# Mutating a minibinder against inosine/xanthosine triphosphatase

The binder covers a largely nonpolar surface of inosine/xanthosine triphosphatase, where a helix lies alongside the strands of a sheet, with loops and another helical stretch at the edge. The binder has 67 residues and meets this surface mainly through two helices.

Target sequence: MKILVGSENPVKINCTKVAFEKFFENVEVLPFSVPSSVADQPKNEETFEGAKNRVDALKMINDKQNLNADFFVGIEGGITQLYGKWFVTGIMCIMNSSGKIGFGTAPWFELLEVMYKEIEAGLELGSVTNKYLGE

Starting binder: NFMVIFLVLWYLYLKKKIKKYKRKKEEGIDDKEERFYLIKEIAGYEYTKGLIDKPGKPVDRAIKALD

Modelled complex:
């Protein structure tokens, strides 16, 4: 089972491997650093677009290099404003070998105001999340 | 810690759904759409756990205590 992941981030690689291993044997995850083509801290629909853009880039790599991958995985972390509040989540975009795509999300967490301010100041989303929510 | 409790509850939810899918598959019902949906949910859970589970891995330890 060959899976392409659109990031070299160990968290994104590991979550992909663990998820597919629940259902398949001999899972090989191949990471590629691909652009999201959205802001570094995506907001709202940009987070979905970033995840999909990574999948589209993986498909192009697969076809150019004849990798014959079974799945393509794009994962984008981002923040979303709903009900006057900011939430953090991860967006999972997965394409199969037939080109069918689907989206899923990580659990959503409301941001503390201090977290939002640090993210807006340019601090890395995973580090801020770990600092305040991982106590 | 509320976040640890939330992730443990999400783990139990996913564990139950995976078990139901596998039981149906053993009975000859291979629902590939359900599998595709579950893969996305599990990846999302593991992504969040990977971001927030501190050194010492309190979420992993809590899950081991339930097993």
């Amino acid at each position: 089972m060959k899976i392409l992941v659109g990031s070299e981030n160990p968290v994104k690689i590991n979550c992909t491997k663990v998820a597919f291993e629940k259902f398949f044997e001999n899972v090989e995850v191949l990471p590629f650093s691909v652009p999201s083509s959205v802001a570094d801290q995506p907001k709202n629909e940009e987070t979905f677009e970033g995840a999909k853009n990574r999948v589209d880039a993986l498909k192009m790599i697969n076809d150019k290099q004849n990798l014959n991958a079974d799945f393509f995985v794009g994962i984008e972390g981002g923040i979303t404003q709903l009900y006057g509040k900011w939430f953090v989540t991860g967006i999972m975009c997965i394409m199969n070998s037939s080109g069918k795509i689907g989206f899923g999300t990580a659990p959503w967490f409301e941001l503390l105001e201090v977290m939002y301010k640090e993210i807006e100041a340019g601090l890395e989303l995973g580090s801020v999340t770990n600092k305040y929510l991982g106590e | 810690n509320f976040m640890v409790i939330f992730l443990v509850l999400w783990y139990l939810y996913l564990k139950k759904k995976i078990k139901k899918y596998k039981r149906k598959k053993e009975e000859g019902i291979d629902d590939k759409e359900e599998r595709f949906y579950l893969i996305k949910e599990i990846a999302g859970y593991e992504y969040t756990k990977g971001l927030i589970d501190k050194p010492g891995k309190p979420v992993d330890r809590a899950i081991k205590a339930l097993d």

All structures and effects described here come from a structural model, so they are plausible predictions that no experiment has checked. Each round mutates the working design, meaning the best sequence so far, and is judged against it.

## Round 1: L38Y

L38Y lowers predicted affinity, so the starting sequence remains the working design. Binder Leu38, in the second helix, rests against target Phe23. Tyrosine keeps that contact but finds no new partner for its larger ring or its hydroxyl, while binder Phe36 loses touch with target Ile101. The extra bulk may disturb the neighboring packing.

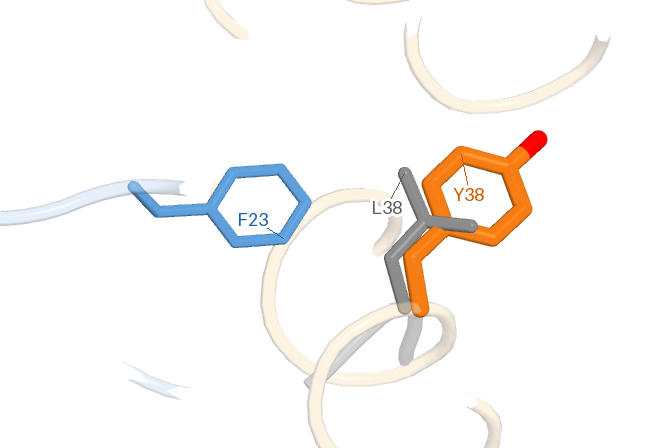
L38Y beside target Phe23, with the old side chain in gray, the new one in orange and the target in blue. Here and below, any dashes link polar atoms that lie close in one sampled model; a bond that most other predictions lack is treated as absent in the text.

## Round 2: Y21E

With Y21E, predicted affinity is about the same, and the mutation is set aside. Binder Tyr21, in the first helix, also leans on target Phe23, and glutamate maintains the contact. Nearby packing shifts, with binder Phe36 trading target Ile94 and Ile101 for Phe24. An aromatic ring appears unnecessary at position 21.

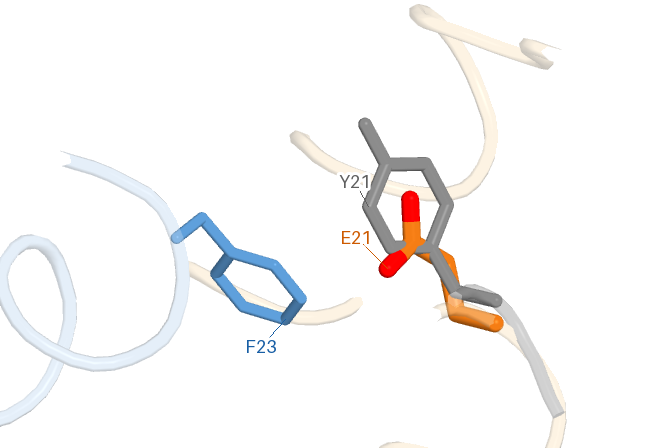
Y21E and the target's Phe23.

## Round 3: G44V

The G44V design is predicted to bind worse and is dropped. Binder Gly44, in the second helix, only grazes the target. Valine presses against target Met92, Gly104, Thr105 and Ala106, but its neighbors give ground: binder Lys40 loses target Gly104, and binder Tyr47 loses target Gly90 and Met92. A branched side chain probably props the helix away from the sheet.

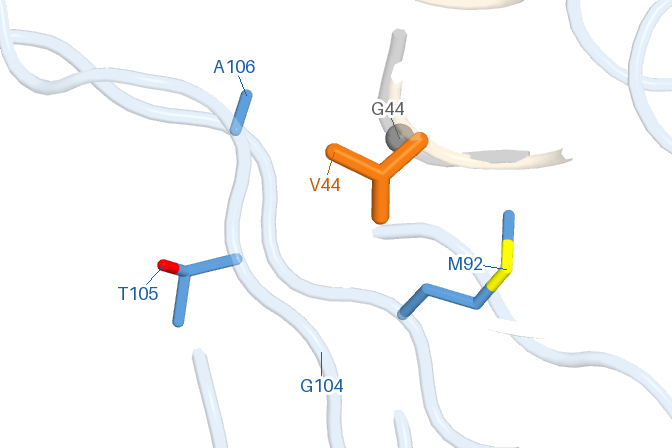
G44V with target Met92, Gly104, Thr105 and Ala106.

## Round 4: M3Q

M3Q leaves predicted affinity essentially unchanged and is not kept. Binder Met3, early in the first helix, lies against target Phe109. Glutamine is similar in length, though polar, and touches both Phe109 and Leu133 of the target. Other contacts along this edge come and go, with no evident net benefit.

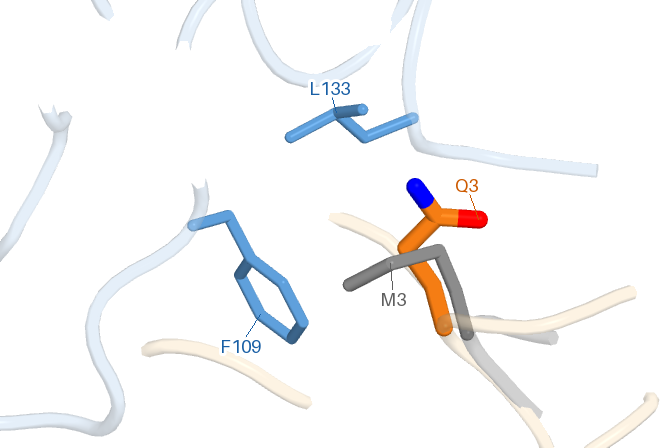
M3Q near target Phe109 and Leu133.

## Round 5: L7Q

Predicted affinity hardly moves with L7Q, so leucine stays. Binder Leu7, in the first helix, has no stable contact with the target, and glutamine merely brushes target Pro107. Binder Trp10 loses its own contact with that proline. Position 7 seems peripheral enough to accept a polar side chain.

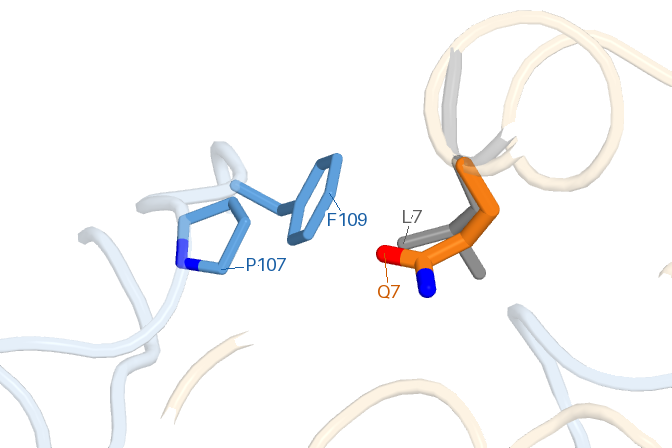
L7Q near target Pro107 and Phe109.

## Round 6: E46S/Y47F

Predicted affinity decreases with E46S/Y47F, and neither mutation is kept. Both sit in the binder's second helix. Glu46 lies across target Cys15 and Val18, whereas the shorter serine reaches only Cys15. Phenylalanine retains the partners of Tyr47: target Val11, Lys12, Cys15, Ile75, Gly90 and Met92. The lost Val18 contact could explain the decline, but so could the missing tyrosine hydroxyl, and this pair cannot separate them.

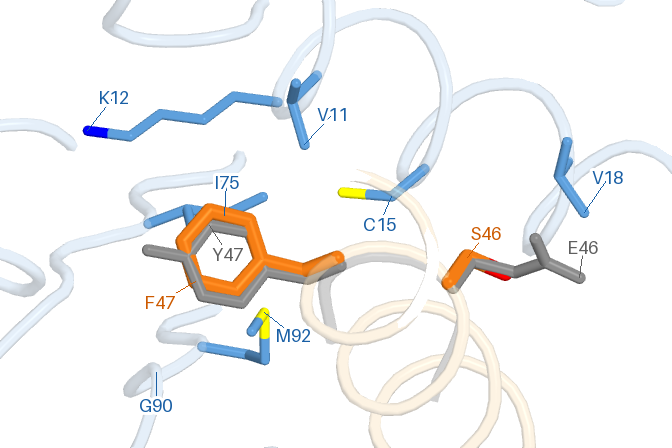
E46S/Y47F among target Val11, Lys12, Cys15, Val18, Ile75, Gly90 and Met92.

## Round 7: A43L

A43L is predicted to bind about as well as the working design, which stays as it is. Binder Ala43, in the second helix, makes only glancing contact between the target's helix and sheet. Leucine reaches into that space, meeting target Cys15, Thr16, Ala19, Ile75, Met92 and Ile94. Such burial usually helps, and although contacts shift elsewhere, they do not clearly explain why it brings no gain here.

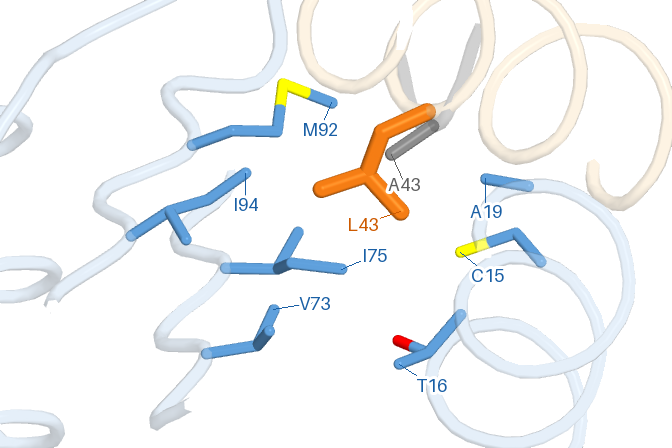
A43L with target Cys15, Thr16, Ala19, Val73, Ile75, Met92 and Ile94.

## Round 8: Y21A

Y21A makes no appreciable difference to predicted affinity and is not carried forward. Without its ring, binder residue 21 scarcely reaches target Phe23, but binder Ile18 now packs there. That may compensate, and together with Y21E it suggests the tyrosine is dispensable.

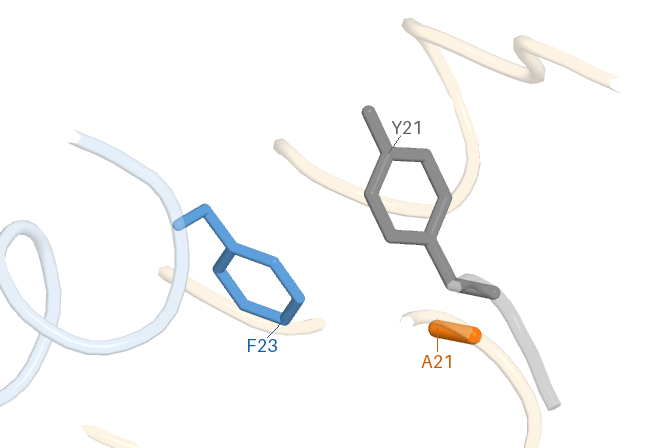
Y21A and the target's Phe23.

## Round 9: K22E

For K22E, predicted affinity holds roughly level, and lysine is retained. Binder Lys22, in the first helix, donates a hydrogen bond to the backbone of the target's own Lys22. Glutamate cannot take that role and makes no lasting contact. Either the bond is worth little, or a new hydrogen bond from binder Asn1 to target Glu135 offsets its loss.

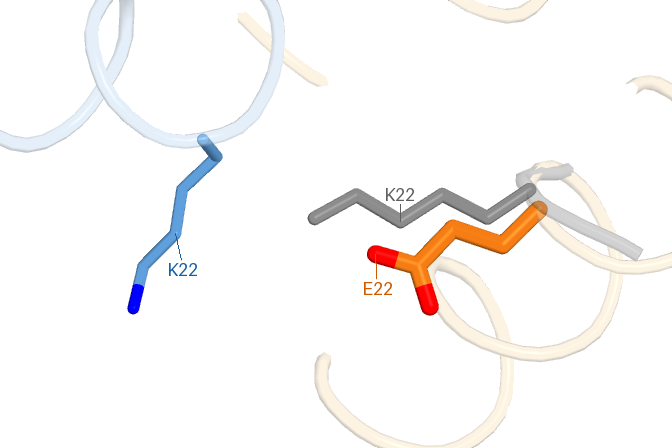
The binder's K22E mutation beside the target's Lys22.

## Round 10: G44I

Predicted affinity is lower with G44I, so glycine remains. Where binder Gly44 makes only faint contact, isoleucine packs against target Met92, Gly104, Thr105 and Ala106, just as valine does. Again the rest of the helix suffers. Binder Tyr47 loses target Met92, binder Thr48 loses target Phe109, and the backbone hydrogen bond between binder Leu51 and target Asn130 disappears. Crowding is the likely cause.

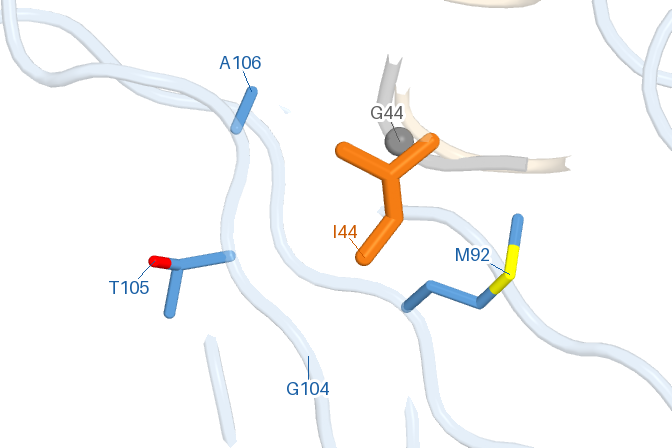
G44I with target Met92, Gly104, Thr105 and Ala106.

## Round 11: Y21K/K22V

The Y21K/K22V design is predicted to bind worse and is discarded. In the binder's first helix, Lys21 only skims target Phe23, and Val22 gives up the hydrogen bond to the backbone of target Lys22. Similar losses are tolerated separately in Y21A and K22E. Losing both may be too much, or valine may suit the helix poorly, but neither mutation can be singled out.

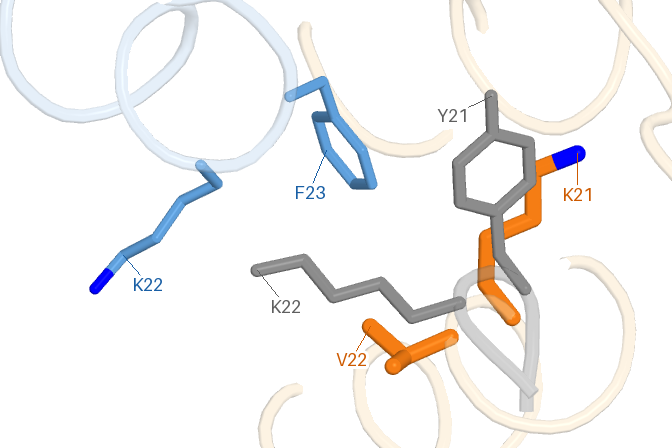
Y21K/K22V facing the target's Lys22 and Phe23.

## Round 12: I52Y

I52Y increases predicted affinity and becomes the working design. Binder Ile52, at the end of the second helix, packs against target Thr129 and Leu133. Tyrosine gives up Leu133 but both packs against Thr129 and forms a hydrogen bond with it. A ring bearing a hydroxyl plausibly suits this partly polar edge, enough to outweigh the loss of the bond between binder Leu51 and target Asn130.

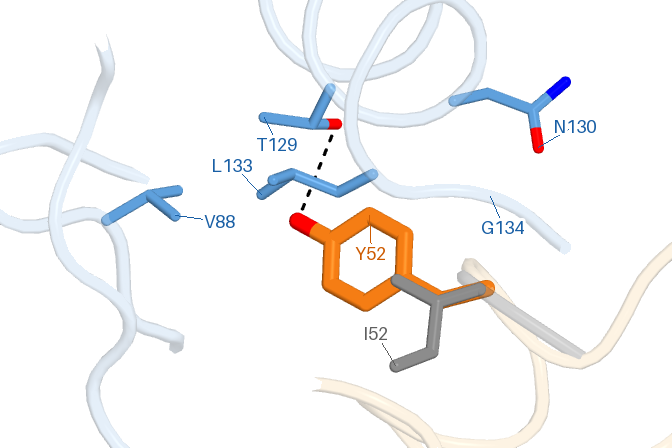
I52Y with target Val88, Thr129, Asn130, Leu133 and Gly134.

## Round 13: Y52K

With Y52K, predicted affinity is much lower, and Tyr52 stays. Lysine abandons target Thr129, instead bonding to the backbone of target Leu133 and touching Gly134. Binder Leu51 also loses contact with target Val11. A hydrogen bond alone is evidently not enough here, and a flexible, charged chain is probably a poor substitute for the broad face of a ring.

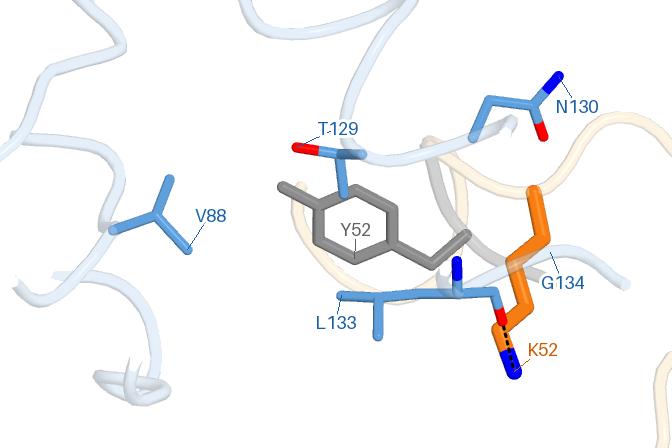
Y52K with target Val88, Thr129, Asn130, Leu133 and Gly134.

## Round 14: R35V

Predicted affinity stays about the same with R35V, which is not adopted. Binder Arg35, early in the second helix, lies against target Phe23 and Phe24. Valine touches both as well, and binder Ile39 gains contact with target Phe24. Arginine thus seems to serve as a packing surface, with little need for its charge.

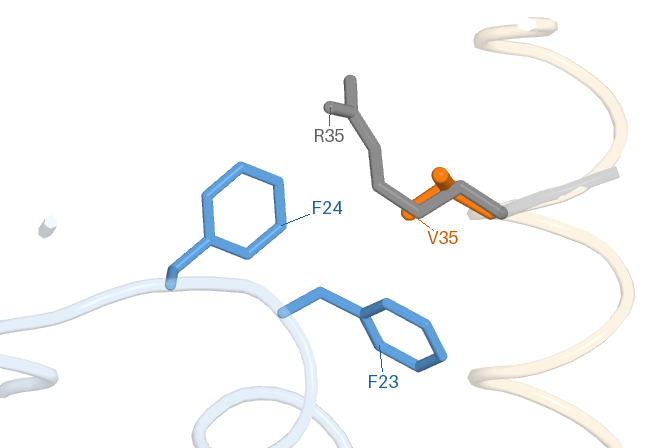
R35V against target Phe23 and Phe24.

## Round 15: E46D

E46D decreases predicted affinity, so glutamate is kept. Like binder Glu46, aspartate touches target Cys15 and Val18, and it even adds a hydrogen bond to target Asn14. The contacts therefore do not explain the decline. Aspartate is shorter and less favorable in helices, which may matter, and the result is consistent with the loss seen for E46S/Y47F.

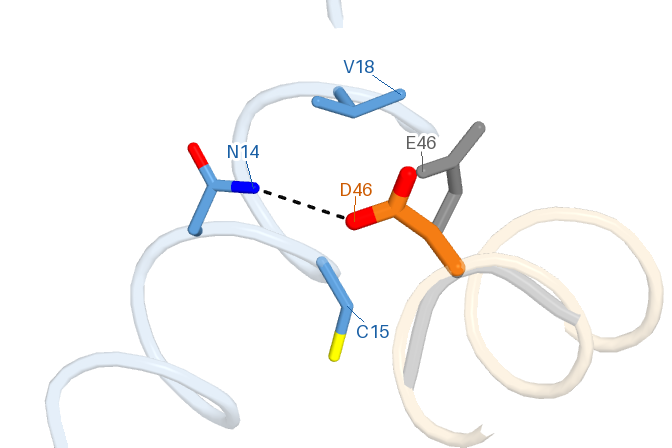
E46D with target Asn14, Cys15 and Val18.

## Round 16: N1W

The N1W design is predicted to bind far worse and is rejected. In the working design, Asn1 sits in a loop at the binder's N-terminus, resting on target Glu135 and hydrogen bonding to its backbone. Tryptophan finds no stable contact, and binder Lys40 loses target Gly102. Losing a polar tether may contribute, though it hardly accounts for so large a drop.

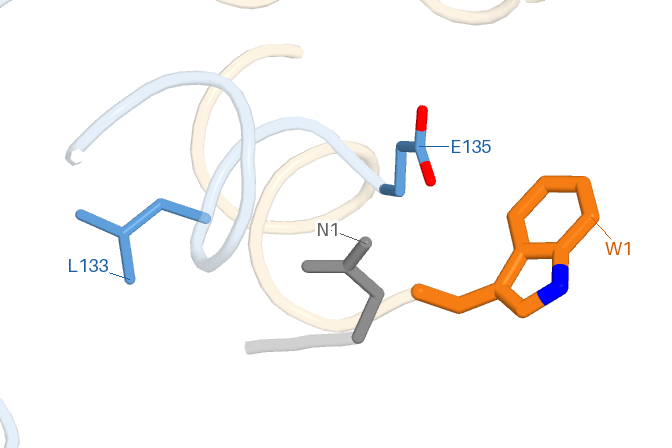
N1W near target Leu133 and Glu135.

## Round 17: K40L

Predicted affinity is higher with K40L, which joins I52Y in the working design. Binder Lys40, in the second helix, lies on the target's sheet over Ile94, Gly102, Phe103 and Gly104, with no salt bridge to satisfy its charge. Leucine keeps these contacts and adds target Met92 and Cys93. The gain likely comes from covering a nonpolar patch without the cost of stripping water from a charged group.

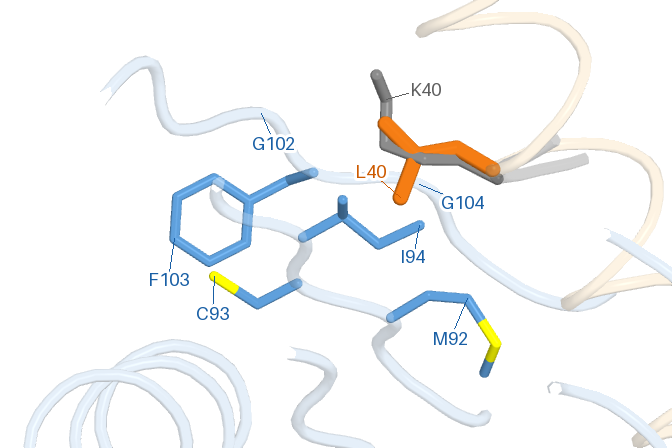
K40L over target Met92, Cys93, Ile94, Gly102, Phe103 and Gly104.

## Round 18: G44Y

Predicted affinity decreases sharply with G44Y, and the working design is unchanged. In place of glycine's light touch, tyrosine packs against target Gly90, Met92, Thr105 and Ala106 and forms a hydrogen bond to the Gly90 backbone. Meanwhile binder Leu40 loses target Met92 and Cys93. As with valine and isoleucine, the added bulk appears to gain its contacts at a neighbor's expense.

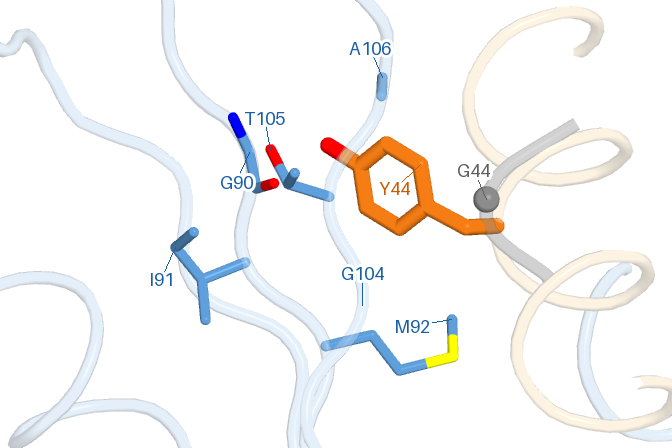
G44Y with target Gly90, Ile91, Met92, Gly104, Thr105 and Ala106.

## Round 19: A43L/G44A

The A43L/G44A design is predicted to bind better, and both mutations are kept. Binder Leu43 packs against target Cys15, Thr16 and Ala19, giving firmer contact with that helix than alanine does. Binder Ala44, like glycine, only brushes target Met92, Thr105 and Ala106. Elsewhere, binder Phe36 gains target Asn96, while binder Leu40 and Tyr47 lose target Cys93 and Gly90, respectively.

Alanine may steady the binder's helix while being small enough to fit. However, G44A is never tried alone, and A43L alone is neutral in a design lacking I52Y and K40L, so the credit belongs to the pair in this setting.

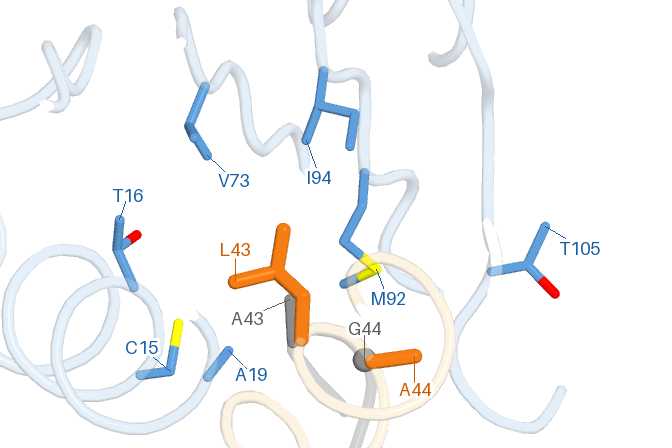
A43L/G44A with target Cys15, Thr16, Ala19, Val73, Met92, Ile94 and Thr105.

## The resulting design

The best design overall carries K40L/A43L/G44A/I52Y, all in the second helix. It is predicted to bind far better than the starting sequence, and its modelled interface is a confident one.

Final binder: NFMVIFLVLWYLYLKKKIKKYKRKKEEGIDDKEERFYLILEILAYEYTKGLYDKPGKPVDRAIKALD

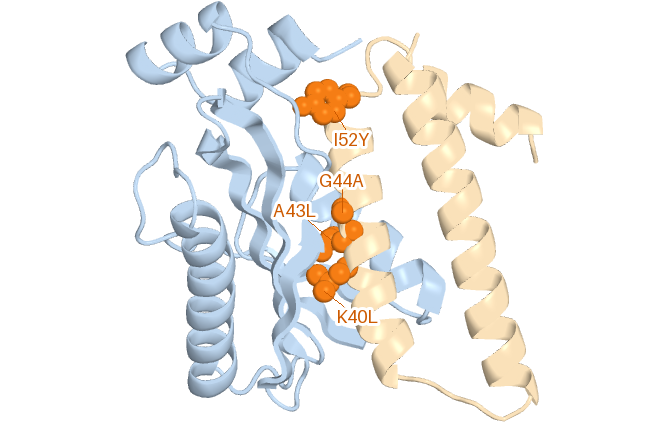
The final complex, with the target in pale blue, the binder in pale orange and side chains that differ from the start as orange spheres.

## What this target wants from a binder

The predictions favor a helix that presents nonpolar side chains to the target's helix and sheet. Leucine is preferred to lysine at binder position 40, over target Met92, Ile94 and Gly102 to Gly104. Leucine at 43, facing target Cys15 to Ala19, is favored together with alanine at 44. Binder Phe36, Ile39, Ile42 and Tyr47 complete this core, and binder Glu33 forms a salt bridge with target Lys100, though none of these is tested by a mutation of its own.

Toward the end of the helix, the predictions favor glutamate at binder position 46 and tyrosine at 52. In the final model, Tyr52 packs against target Phe109, Leu133 and Gly134 and no longer bonds to Thr129, so its ring may matter more than any particular hydrogen bond. Binder positions 3, 7, 21, 22 and 35 tolerate the single substitutions tried, although Y21K/K22V shows that changes there cannot be combined freely.

Above all, the predictions argue against branched or bulky side chains at binder position 44, where the helix seems to need a close approach to the target. They also disfavor lysine at 52, tryptophan at 1, aspartate at 46 and tyrosine at 38. Here, a side chain that adds contacts or a hydrogen bond can still lower predicted affinity, so its effect on its neighbors deserves as much attention as its own fit.